The surface this nanobody covers on its target, a NIPSNAP family protein from Chryseobacterium, is made of helices, the edge of a strand and the loop leading into that strand. It mixes exposed backbone with hydrophobic and charged side chains.

The target sequence, possibly one domain of the protein, is: MYEISKENKQIFLDRFRDHALRIMKKYSFTIVSIWESEFNEKTEFVYLLEWKDENVMKTAWQGFMTDKEWKDIKMQTAKQYGNFVNEIEDRILKLTDFSPEKRLLK

The starting nanobody is: QVQLQESGGGLVQPGGSLRLSCAASGFTLELWRMRWYRQAPGEEREFVAFISDEPSAINYADSVKGRFTISRDNGKNTLYLQMNSLKPEDTAVYFCVAKEPGGPNSWGQGTQVTVSS

Folding the sequences together gives this model.
């Protein structure tokens, strides 16, 4: 979950759509769904990932975060538009055995 | 594995400056979300400053904005907090905190900062 600035929301969304998704796929990210929210004057961007195990997740994040193209895109966006990410949070979720779906992607 | 060691605390007069260091081992500091927190005696831990892998994502608590500067040296794998124009209200134990994407928070042991005449 990302808390982003309201004035630069579309810049963040465009960068994710046009670049982050493609580069994440290079590192075998599996994205379940992507949401945006406005709540209590906070603009939030949320996506849900599915992982086989923790080692796969750590390897994928390491690859994505060190990707030269992605690092360059982040640098260019920051130079042009300044700060538009206020907070970043994440957590591991375990699917319960009573969930309507036994897995999130088919 | 992940270890954080704070240093640079001490006793300083009001209006003085200190630079805190947080030496990191077991991970690459540039790739993680890093924070400074502080805790005064009898109080809850208070957010101070944030820096992330996003180059422009630097934020401060209102109480320190304009006086404190968070930074990092990737070659030394070290996080810094430059504290200027110190006030008695800044007296606290300062903690370095690291967050791996998808992982837990890791806390250092803290370094004492005391601002007193």
């Amino acid at each position: 979950m990302y808390e982003i600035s309201k004035e630069n929301k579309q810049i963040f969304l465009d960068r994710f759509r046009d670049h982050a998704l493609r580069i994440m796929k290079k590192y075998s990210f599996t994205i379940v769904s992507i949401w945006e929210s406005e709540f209590n004057e906070k603009t939030e961007f949320v996506y849900l990932l599915e992982w086989k195990d923790e080692n796969v997740m750590k390897t994928a994040w390491q690859g994505f975060m060190t990707d030269k193209e992605w690092k360059d895109i982040k640098m260019q966006t920051a130079k042009q538009y300044g700060n538009f990410v206020n907070e970043i949070e994440d957590r591991i979720l375990k699917l319960t055995d009573f969930s309507p779906e036994k897995r999130l992607l088919k | 594995q992940v270890q954080l060691q704070e240093s640079g605390g001490g006793l300083v007069q009001p209006g003085g400056s200190l630079r805190l260091s947080c030496a990191a081992s077991g991970f690459t500091l540039e790739l993680w979300r890093m924070r400074w927190y502080r805790q005064a005696p009898g109080e809850e831990r208070e957010f101070v400053a944030f820096i992330s892998d996003e180059p422009s994502a630097i934020n401060y608590a209102d109480s320190v904005k304009g006086r404190f500067t968070i930074s990092r040296d990737n070659g030394k794998n070290t996080l810094y907090l430059q504290m200027n124009s110190l006030k008695p209200e800044d007296t606290a134990v300062y903690f370095c905190v690291a967050k791996e994407p998808g992982g837990p928070n890791s806390w250092g042991q803290g370094t004492q900062v005391t601002v007193s005449s």

Residues are numbered sequentially along each chain, without an antibody numbering scheme. All structures and changes in binding described here are computational predictions, and none has been checked by experiment.

At the outset, the binder's CDR1 lies against target Met65, Thr66 and Lys71 and reaches across to Ile88 and Asp90. CDR2 runs from target Lys74 along the loop to Asn86, while CDR3 meets Trp61 and Asp90. Each variant is built on the best design so far and compared with it.

## Variant 1: S56G

With S56G in CDR2, the modelled interface is essentially unchanged. Binder Ser56 packs against target Ala78, Gly82 and Asn83 and hydrogen-bonds to the Gly82 backbone. Glycine keeps only the hydrogen bond from its own backbone to Asn83, while binder Glu100 gains contact with target Lys58. The serine side chain seems dispensable, but removing it brings no advantage, so it stays.

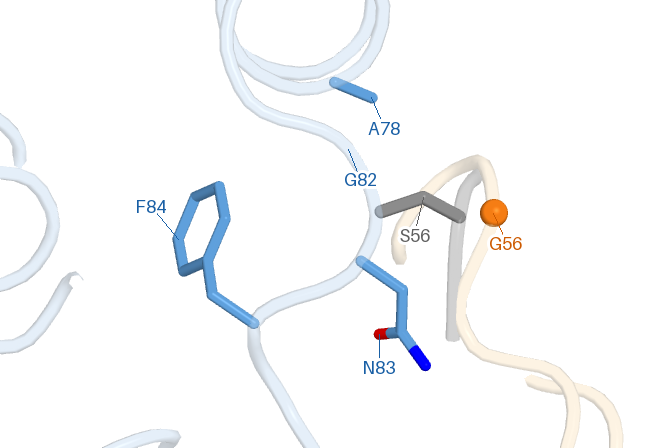
S56G beside target Ala78, Gly82, Asn83 and Phe84, with the old side chain in gray, the new in orange and target residues in blue. Dashes in these pictures mark polar contacts in a single prediction; some don't hold up in repeat predictions, and the text doesn't count them.

## Variant 2: P55E

The modelled interface deteriorates with P55E, also in CDR2. Binder Pro55 rests on target Lys74 and Met75. A glutamate might be expected to suit the lysine, but the variant cannot be placed on the target with confidence. The proline's packing or its restraint on the loop may matter in this design, and it is kept.

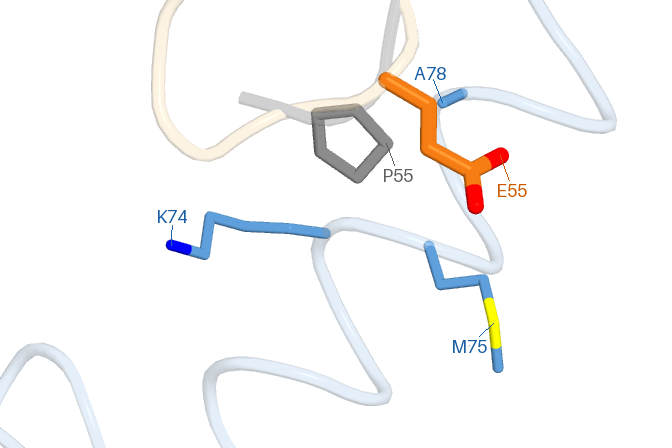
P55E with target Lys74, Met75 and Ala78.

## Variant 3: P55G

P55G likewise makes the modelled interface deteriorate. Glycine removes the ring that touches target Lys74 and Met75 and frees the backbone, and again no reliable pose emerges. Since charged and neutral replacements both fare poorly here, loss of the proline is the likelier cause, and the starting design stands.

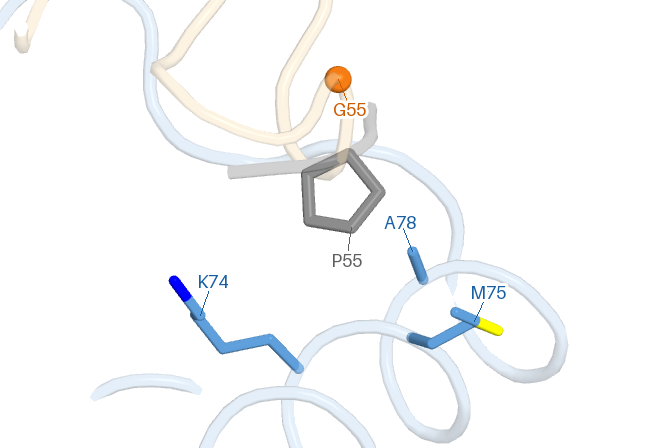
P55G next to target Lys74, Met75 and Ala78.

## Variant 4: D53R

D53R, in CDR2, causes the modelled interface to deteriorate sharply. Binder Asp53 packs on target Met65 and forms a salt bridge with Lys74. Arginine would bring a longer, positive side chain toward that lysine, a plausible source of repulsion and crowding, although the variant's position is too uncertain to show this. Aspartate stays.

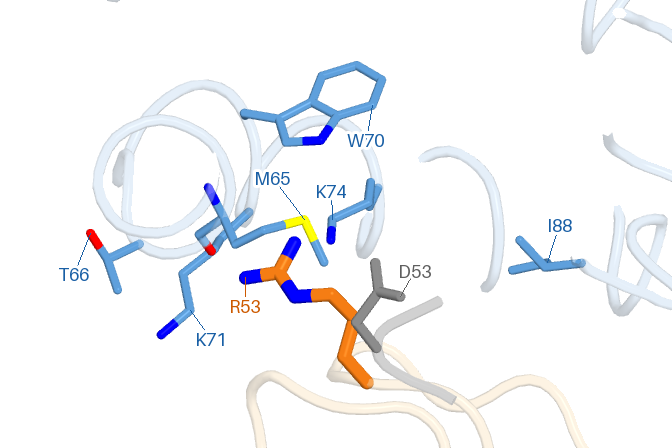
D53R, with the variant laid onto the earlier design's pose, among target Met65, Thr66, Trp70, Lys71, Lys74 and Ile88.

## Variant 5: P101Y

With P101Y in CDR3, the modelled interface improves. Binder Pro101 touches only target Trp61, whereas tyrosine packs against Trp61, Met65 and Ile88. Its longer reach probably lets it cover more of this hydrophobic patch between helix and strand. Binder Ser56 gives up its packing on target Gly82, but the variant becomes the best design so far.

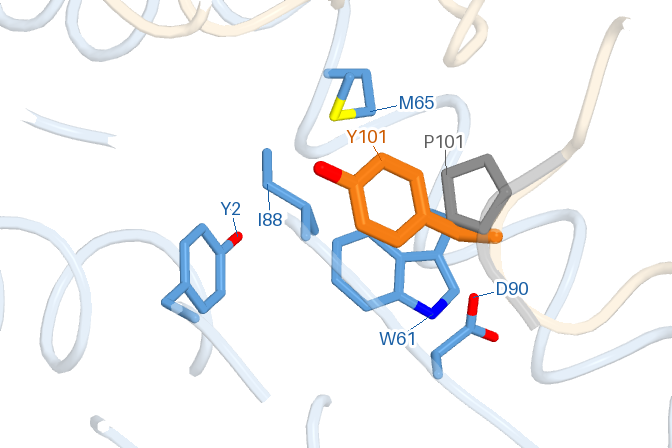
P101Y with target Tyr2, Trp61, Met65, Ile88 and Asp90.

## Variant 6: D53Y and S56F

When D53Y and S56F are made together in CDR2, the modelled interface deteriorates. Binder Tyr53 still packs on target Met65 but cannot form the salt bridge to Lys74. Phe56 makes a backbone hydrogen bond to target Asn83 in place of serine's packing on Ala78, Asn83 and Phe84, and binder Ile58 loses its backbone bond to Asn83.

New packing by binder Leu31, Phe50 and Tyr101, on target Gln62, Asn86 and Asp90 respectively, apparently does not compensate. The lost salt bridge is a reasonable suspect, but the mutations cannot be separated, and neither is kept.

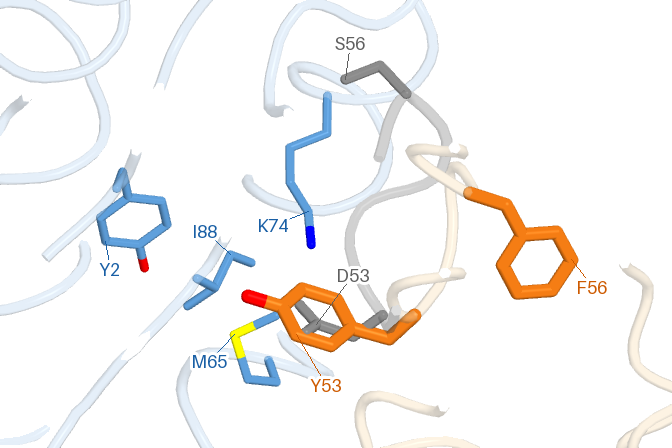
D53Y and S56F, with the old binder laid onto the new pose, near target Tyr2, Met65, Lys74 and Ile88.

## Variant 7: S56G

S56G, now alongside Tyr101, leaves the modelled interface about as it was. Serine's packing on target Ala78, Asn83 and Phe84 gives way to a backbone hydrogen bond with Asn83. This again suggests that the main chain can do much of the work at this position. Serine remains.

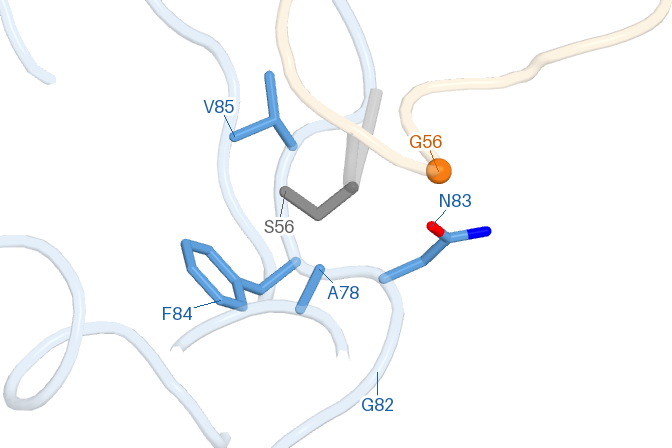
S56G against target Ala78, Gly82, Asn83, Phe84 and Val85.

## Variant 8: E30Y

The modelled interface deteriorates on making E30Y in CDR1. Binder Glu30, salt-bridged to target Lys71 at the start, only grazes it in the current model, as does the tyrosine. Binder Glu100 even gains packing and a salt bridge with target Lys58, so the contacts do not explain the result. A looser attraction to Lys71 may be what is lost, and glutamate is retained.

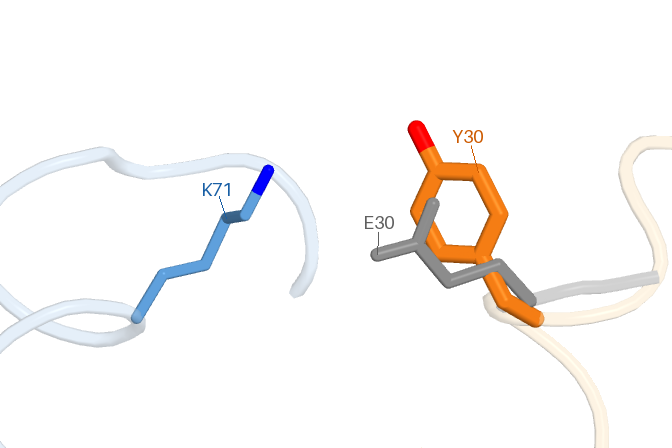
E30Y beside target Lys71.

## Variant 9: Y101R

Y101R in CDR3 makes little difference to the modelled interface. Arginine keeps the packing on target Trp61 and exchanges the Met65 and Ile88 contacts for a hydrogen bond to Tyr2. CDR2 adjusts as well, gaining backbone hydrogen bonds to target Lys74 and Phe84 while losing one to Asn83 and its packing on Ala78. Binder Glu100 picks up target Lys58.

A long side chain that lies against Trp61 and reaches beyond it seems to serve, aromatic or not. Tyrosine is carried forward.

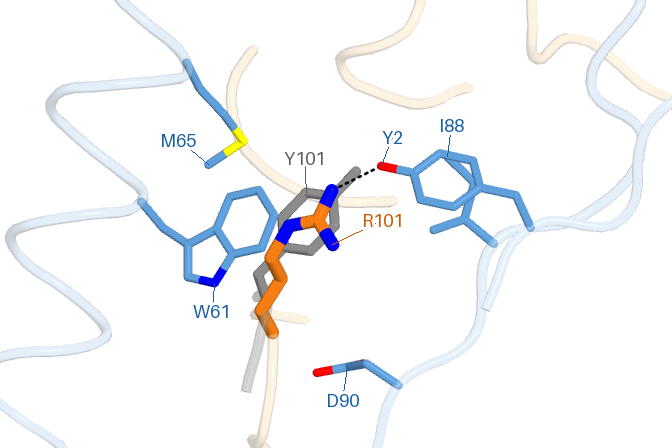
Y101R among target Tyr2, Trp61, Met65, Ile88 and Asp90.

## Variant 10: R33I and P55E

Combining R33I in CDR1 with P55E in CDR2, the modelled interface improves. Binder Ile33 keeps the packing on target Ile88 but gives up arginine's hydrogen bond to that residue's backbone and its salt bridge with Asp90. Glu55 leaves the proline's place on target Lys74 and Met75 and only brushes Ala78 and Asn83.

Around them, binder Phe50 gains packing on target Asn86, and Ser56 pairs backbone to backbone with Phe84 and Val85. The contacts of binder Ser56 and Ile58 with target Asn83 are lost, as is that of Glu54 with Val85. Isoleucine may suit the hydrophobic Ile88, and CDR2 may sit better along the target backbone. P55E alone was unfavorable in the starting design, so its effect may depend on context, but neither mutation can be credited separately. Both enter the best design so far.

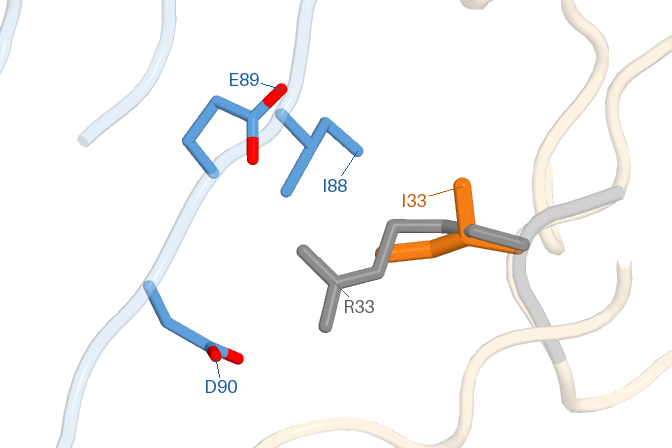
R33I with target Ile88, Glu89 and Asp90.

## Variant 11: G102S

G102S in CDR3 makes the modelled interface deteriorate severely. Binder Gly102 hydrogen-bonds through its backbone to target Asp90, and with serine there the complex has no dependable pose. That close approach may need a backbone conformation, or a lack of bulk, that glycine best provides. The mutation is dropped.

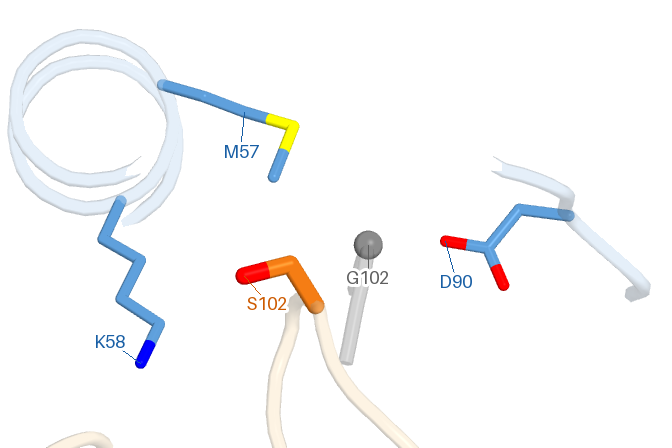
G102S near target Met57, Lys58 and Asp90.

## Variant 12: G103K

At the next CDR3 position, G103K, the modelled interface also deteriorates greatly. Binder Gly103 has only marginal contact with target Asp90, and the lysine variant cannot be docked convincingly. Lost contacts hardly account for this, so the glycine may instead be needed for the shape of the loop. It stays.

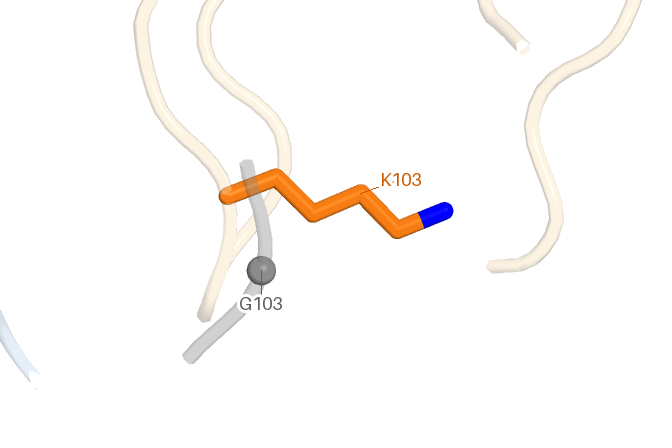
G103K, with no target residue close enough to be drawn.

## Variant 13: K99R and E100D

With K99R and E100D together in CDR3, the modelled interface deteriorates markedly. Binder Lys99 forms a salt bridge with target Asp90, and Glu100 packs on Lys58. Both mutations preserve charge, yet the binding pose becomes uncertain. Side-chain length and shape may matter here, though either change could be responsible. Neither is adopted.

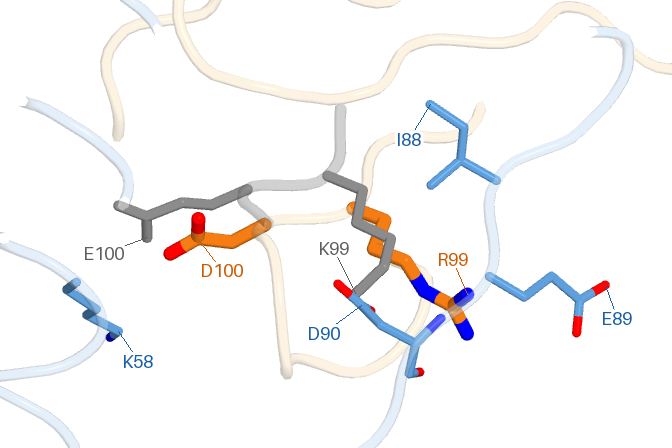
K99R and E100D with target Lys58, Ile88, Glu89 and Asp90.

## Variant 14: F50W

The modelled interface deteriorates steeply with F50W, at the base of CDR2. Binder Phe50 lies along the target strand, against Asn86, Glu87 and Ile88. Tryptophan yields no trustworthy pose, perhaps because its larger ring does not fit where the two proteins approach so closely. Phenylalanine is kept.

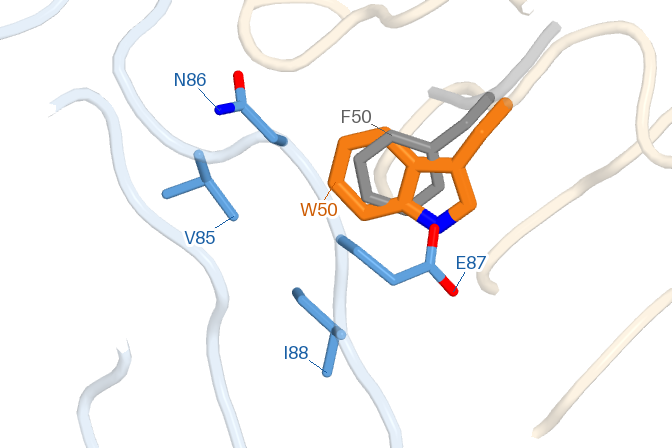
F50W along target Val85, Asn86, Glu87 and Ile88.

## Variant 15: S56R

After S56R in CDR2, the modelled interface deteriorates. Binder Ser56 now packs on target Ala78 and Phe84 and hydrogen-bonds to the backbones of Gly82, Phe84 and Val85. Arginine replaces all this with packing on Asn83. Binder Ile58 regains its backbone bond to Asn83, while Glu100 loses touch with target Lys58. Given that glycine was tolerated earlier, bulk probably interferes with the close backbone approach. Serine stays.

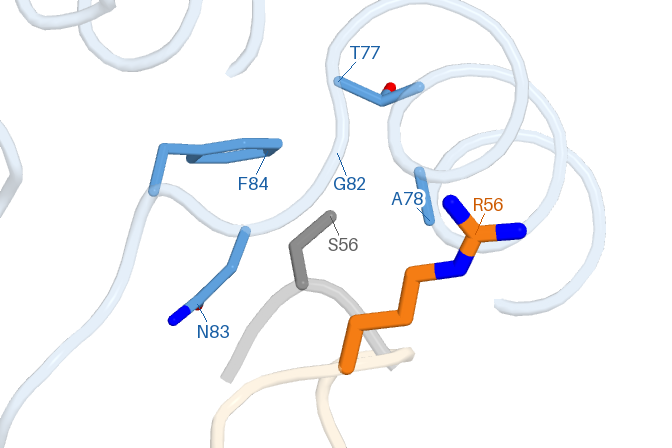
S56R beside target Thr77, Ala78, Gly82, Asn83 and Phe84.

## Variant 16: E54Y

E54Y in CDR2 leads the modelled interface to deteriorate substantially. Tyrosine preserves the packing on target Lys74 but loses glutamate's salt bridge with Arg15. The salt bridge from binder Arg35 to target Glu89 also disappears, along with the Ser56 bond to the Gly82 backbone. The acid appears to anchor CDR2 between basic target residues, and it is retained.

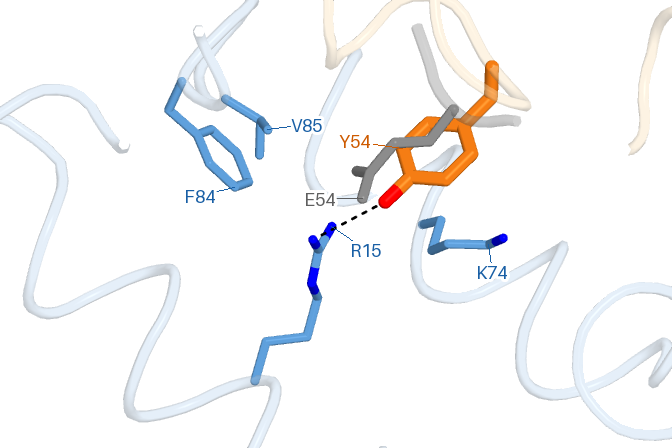
E54Y with target Arg15, Lys74, Phe84 and Val85.

## Variant 17: S52A

With S52A in CDR2, the modelled interface improves. Serine and alanine both make only glancing contact with target Ile88, and nothing changes elsewhere, so the contacts offer no explanation. Removing a hydroxyl near a hydrophobic side chain could help, but that is conjecture. This variant becomes the best design so far.

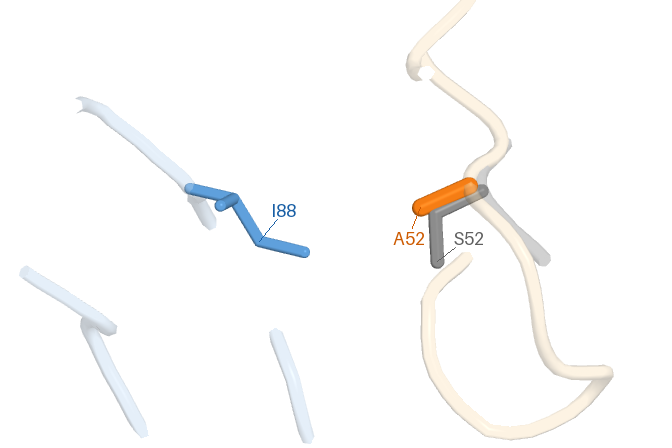
S52A beside target Ile88.

## Variant 18: I58E

The modelled interface holds steady with I58E in CDR2. Either side chain merely skims target Asn83 and Val85, which suggests a tolerant position at the rim. Binder Arg35 loses its salt bridge with target Glu89 at no evident overall cost. Isoleucine stays.

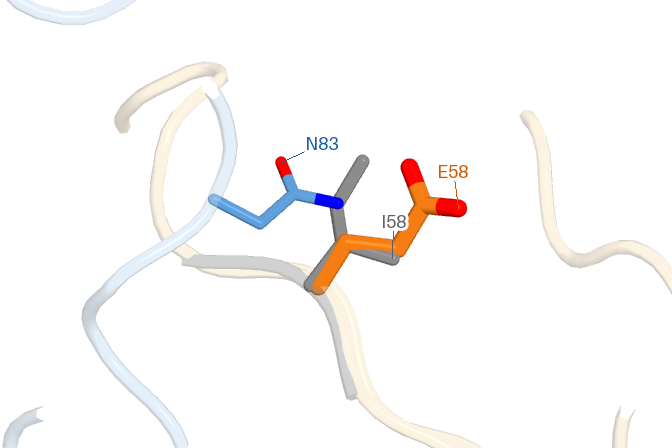
I58E next to target Asn83.

## Variant 19: E54R and E100D

When E54R in CDR2 is paired with E100D in CDR3, the modelled interface deteriorates drastically. Binder Glu54 bridges to target Arg15 and packs on Lys74, while Glu100 packs on Lys58 and forms a salt bridge with it. The variant has no credible pose. Arginine would face like charges and aspartate might fall short of Lys58, but E100D is never tested alone, so the blame cannot be divided. Neither mutation is kept.

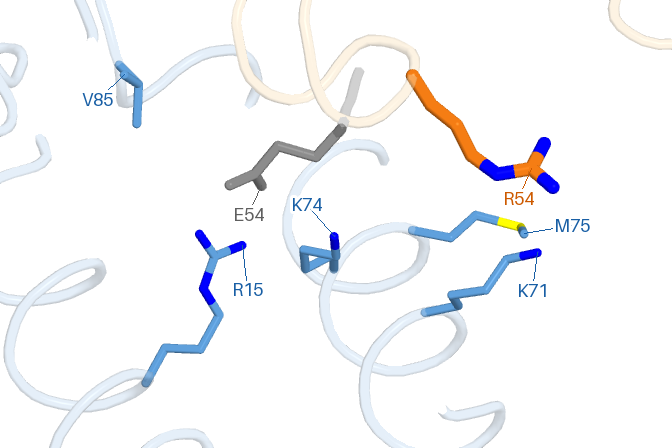
E54R among target Arg15, Lys71, Lys74, Met75 and Val85.

## The final design

The best design overall is variant 17, carrying R33I, S52A, P55E and P101Y. Its modelled interface is confidently placed and improves greatly on that of the starting design.

Its sequence is: QVQLQESGGGLVQPGGSLRLSCAASGFTLELWIMRWYRQAPGEEREFVAFIADEESAINYADSVKGRFTISRDNGKNTLYLQMNSLKPEDTAVYFCVAKEYGGPNSWGQGTQVTVSS

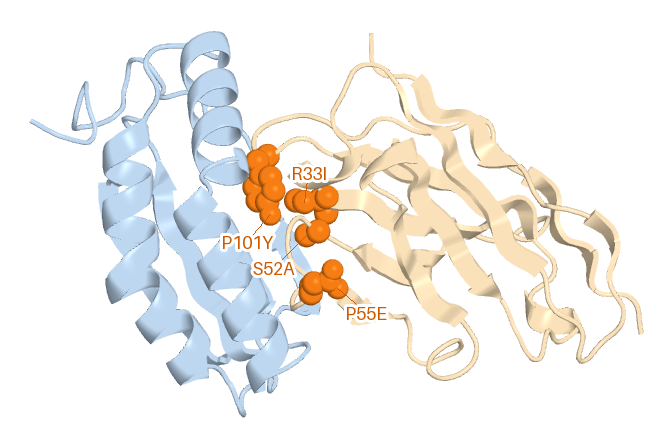
The whole final complex, with the target in pale blue, the binder in pale orange and side chains that differ from the start as orange spheres.

## What this target wants from a binder

The predictions favor a binder that covers the target's hydrophobic patch of Trp61, Met65 and Ile88 and matches the charges around it. Binder position 101 does best with a long side chain, tyrosine or arginine, while Leu31 and Ile33 add packing. Ile33 and Glu55 are supported only as a pair, and alanine is preferred to serine at 52 for reasons that remain unclear.

The target's basic residues call for acids: binder Glu54 for Arg15, Asp53 for Lys74, Glu30 for Lys71 and Glu100 for Lys58. Along the acidic stretch, binder Arg35 meets target Glu87 and Glu89, and Lys99 meets Asp90. Close approach to the target's loop and strand favors a small residue at binder position 56, phenylalanine at 50 and glycine at 102, with Gly103 perhaps shaping CDR3.

The models argue against giving up the acids at 30, 53 and 54, adding bulk at 50 or 56, or replacing the glycines at 102 and 103. Even charge-preserving changes at 99 and 100, made together, are predicted to be costly.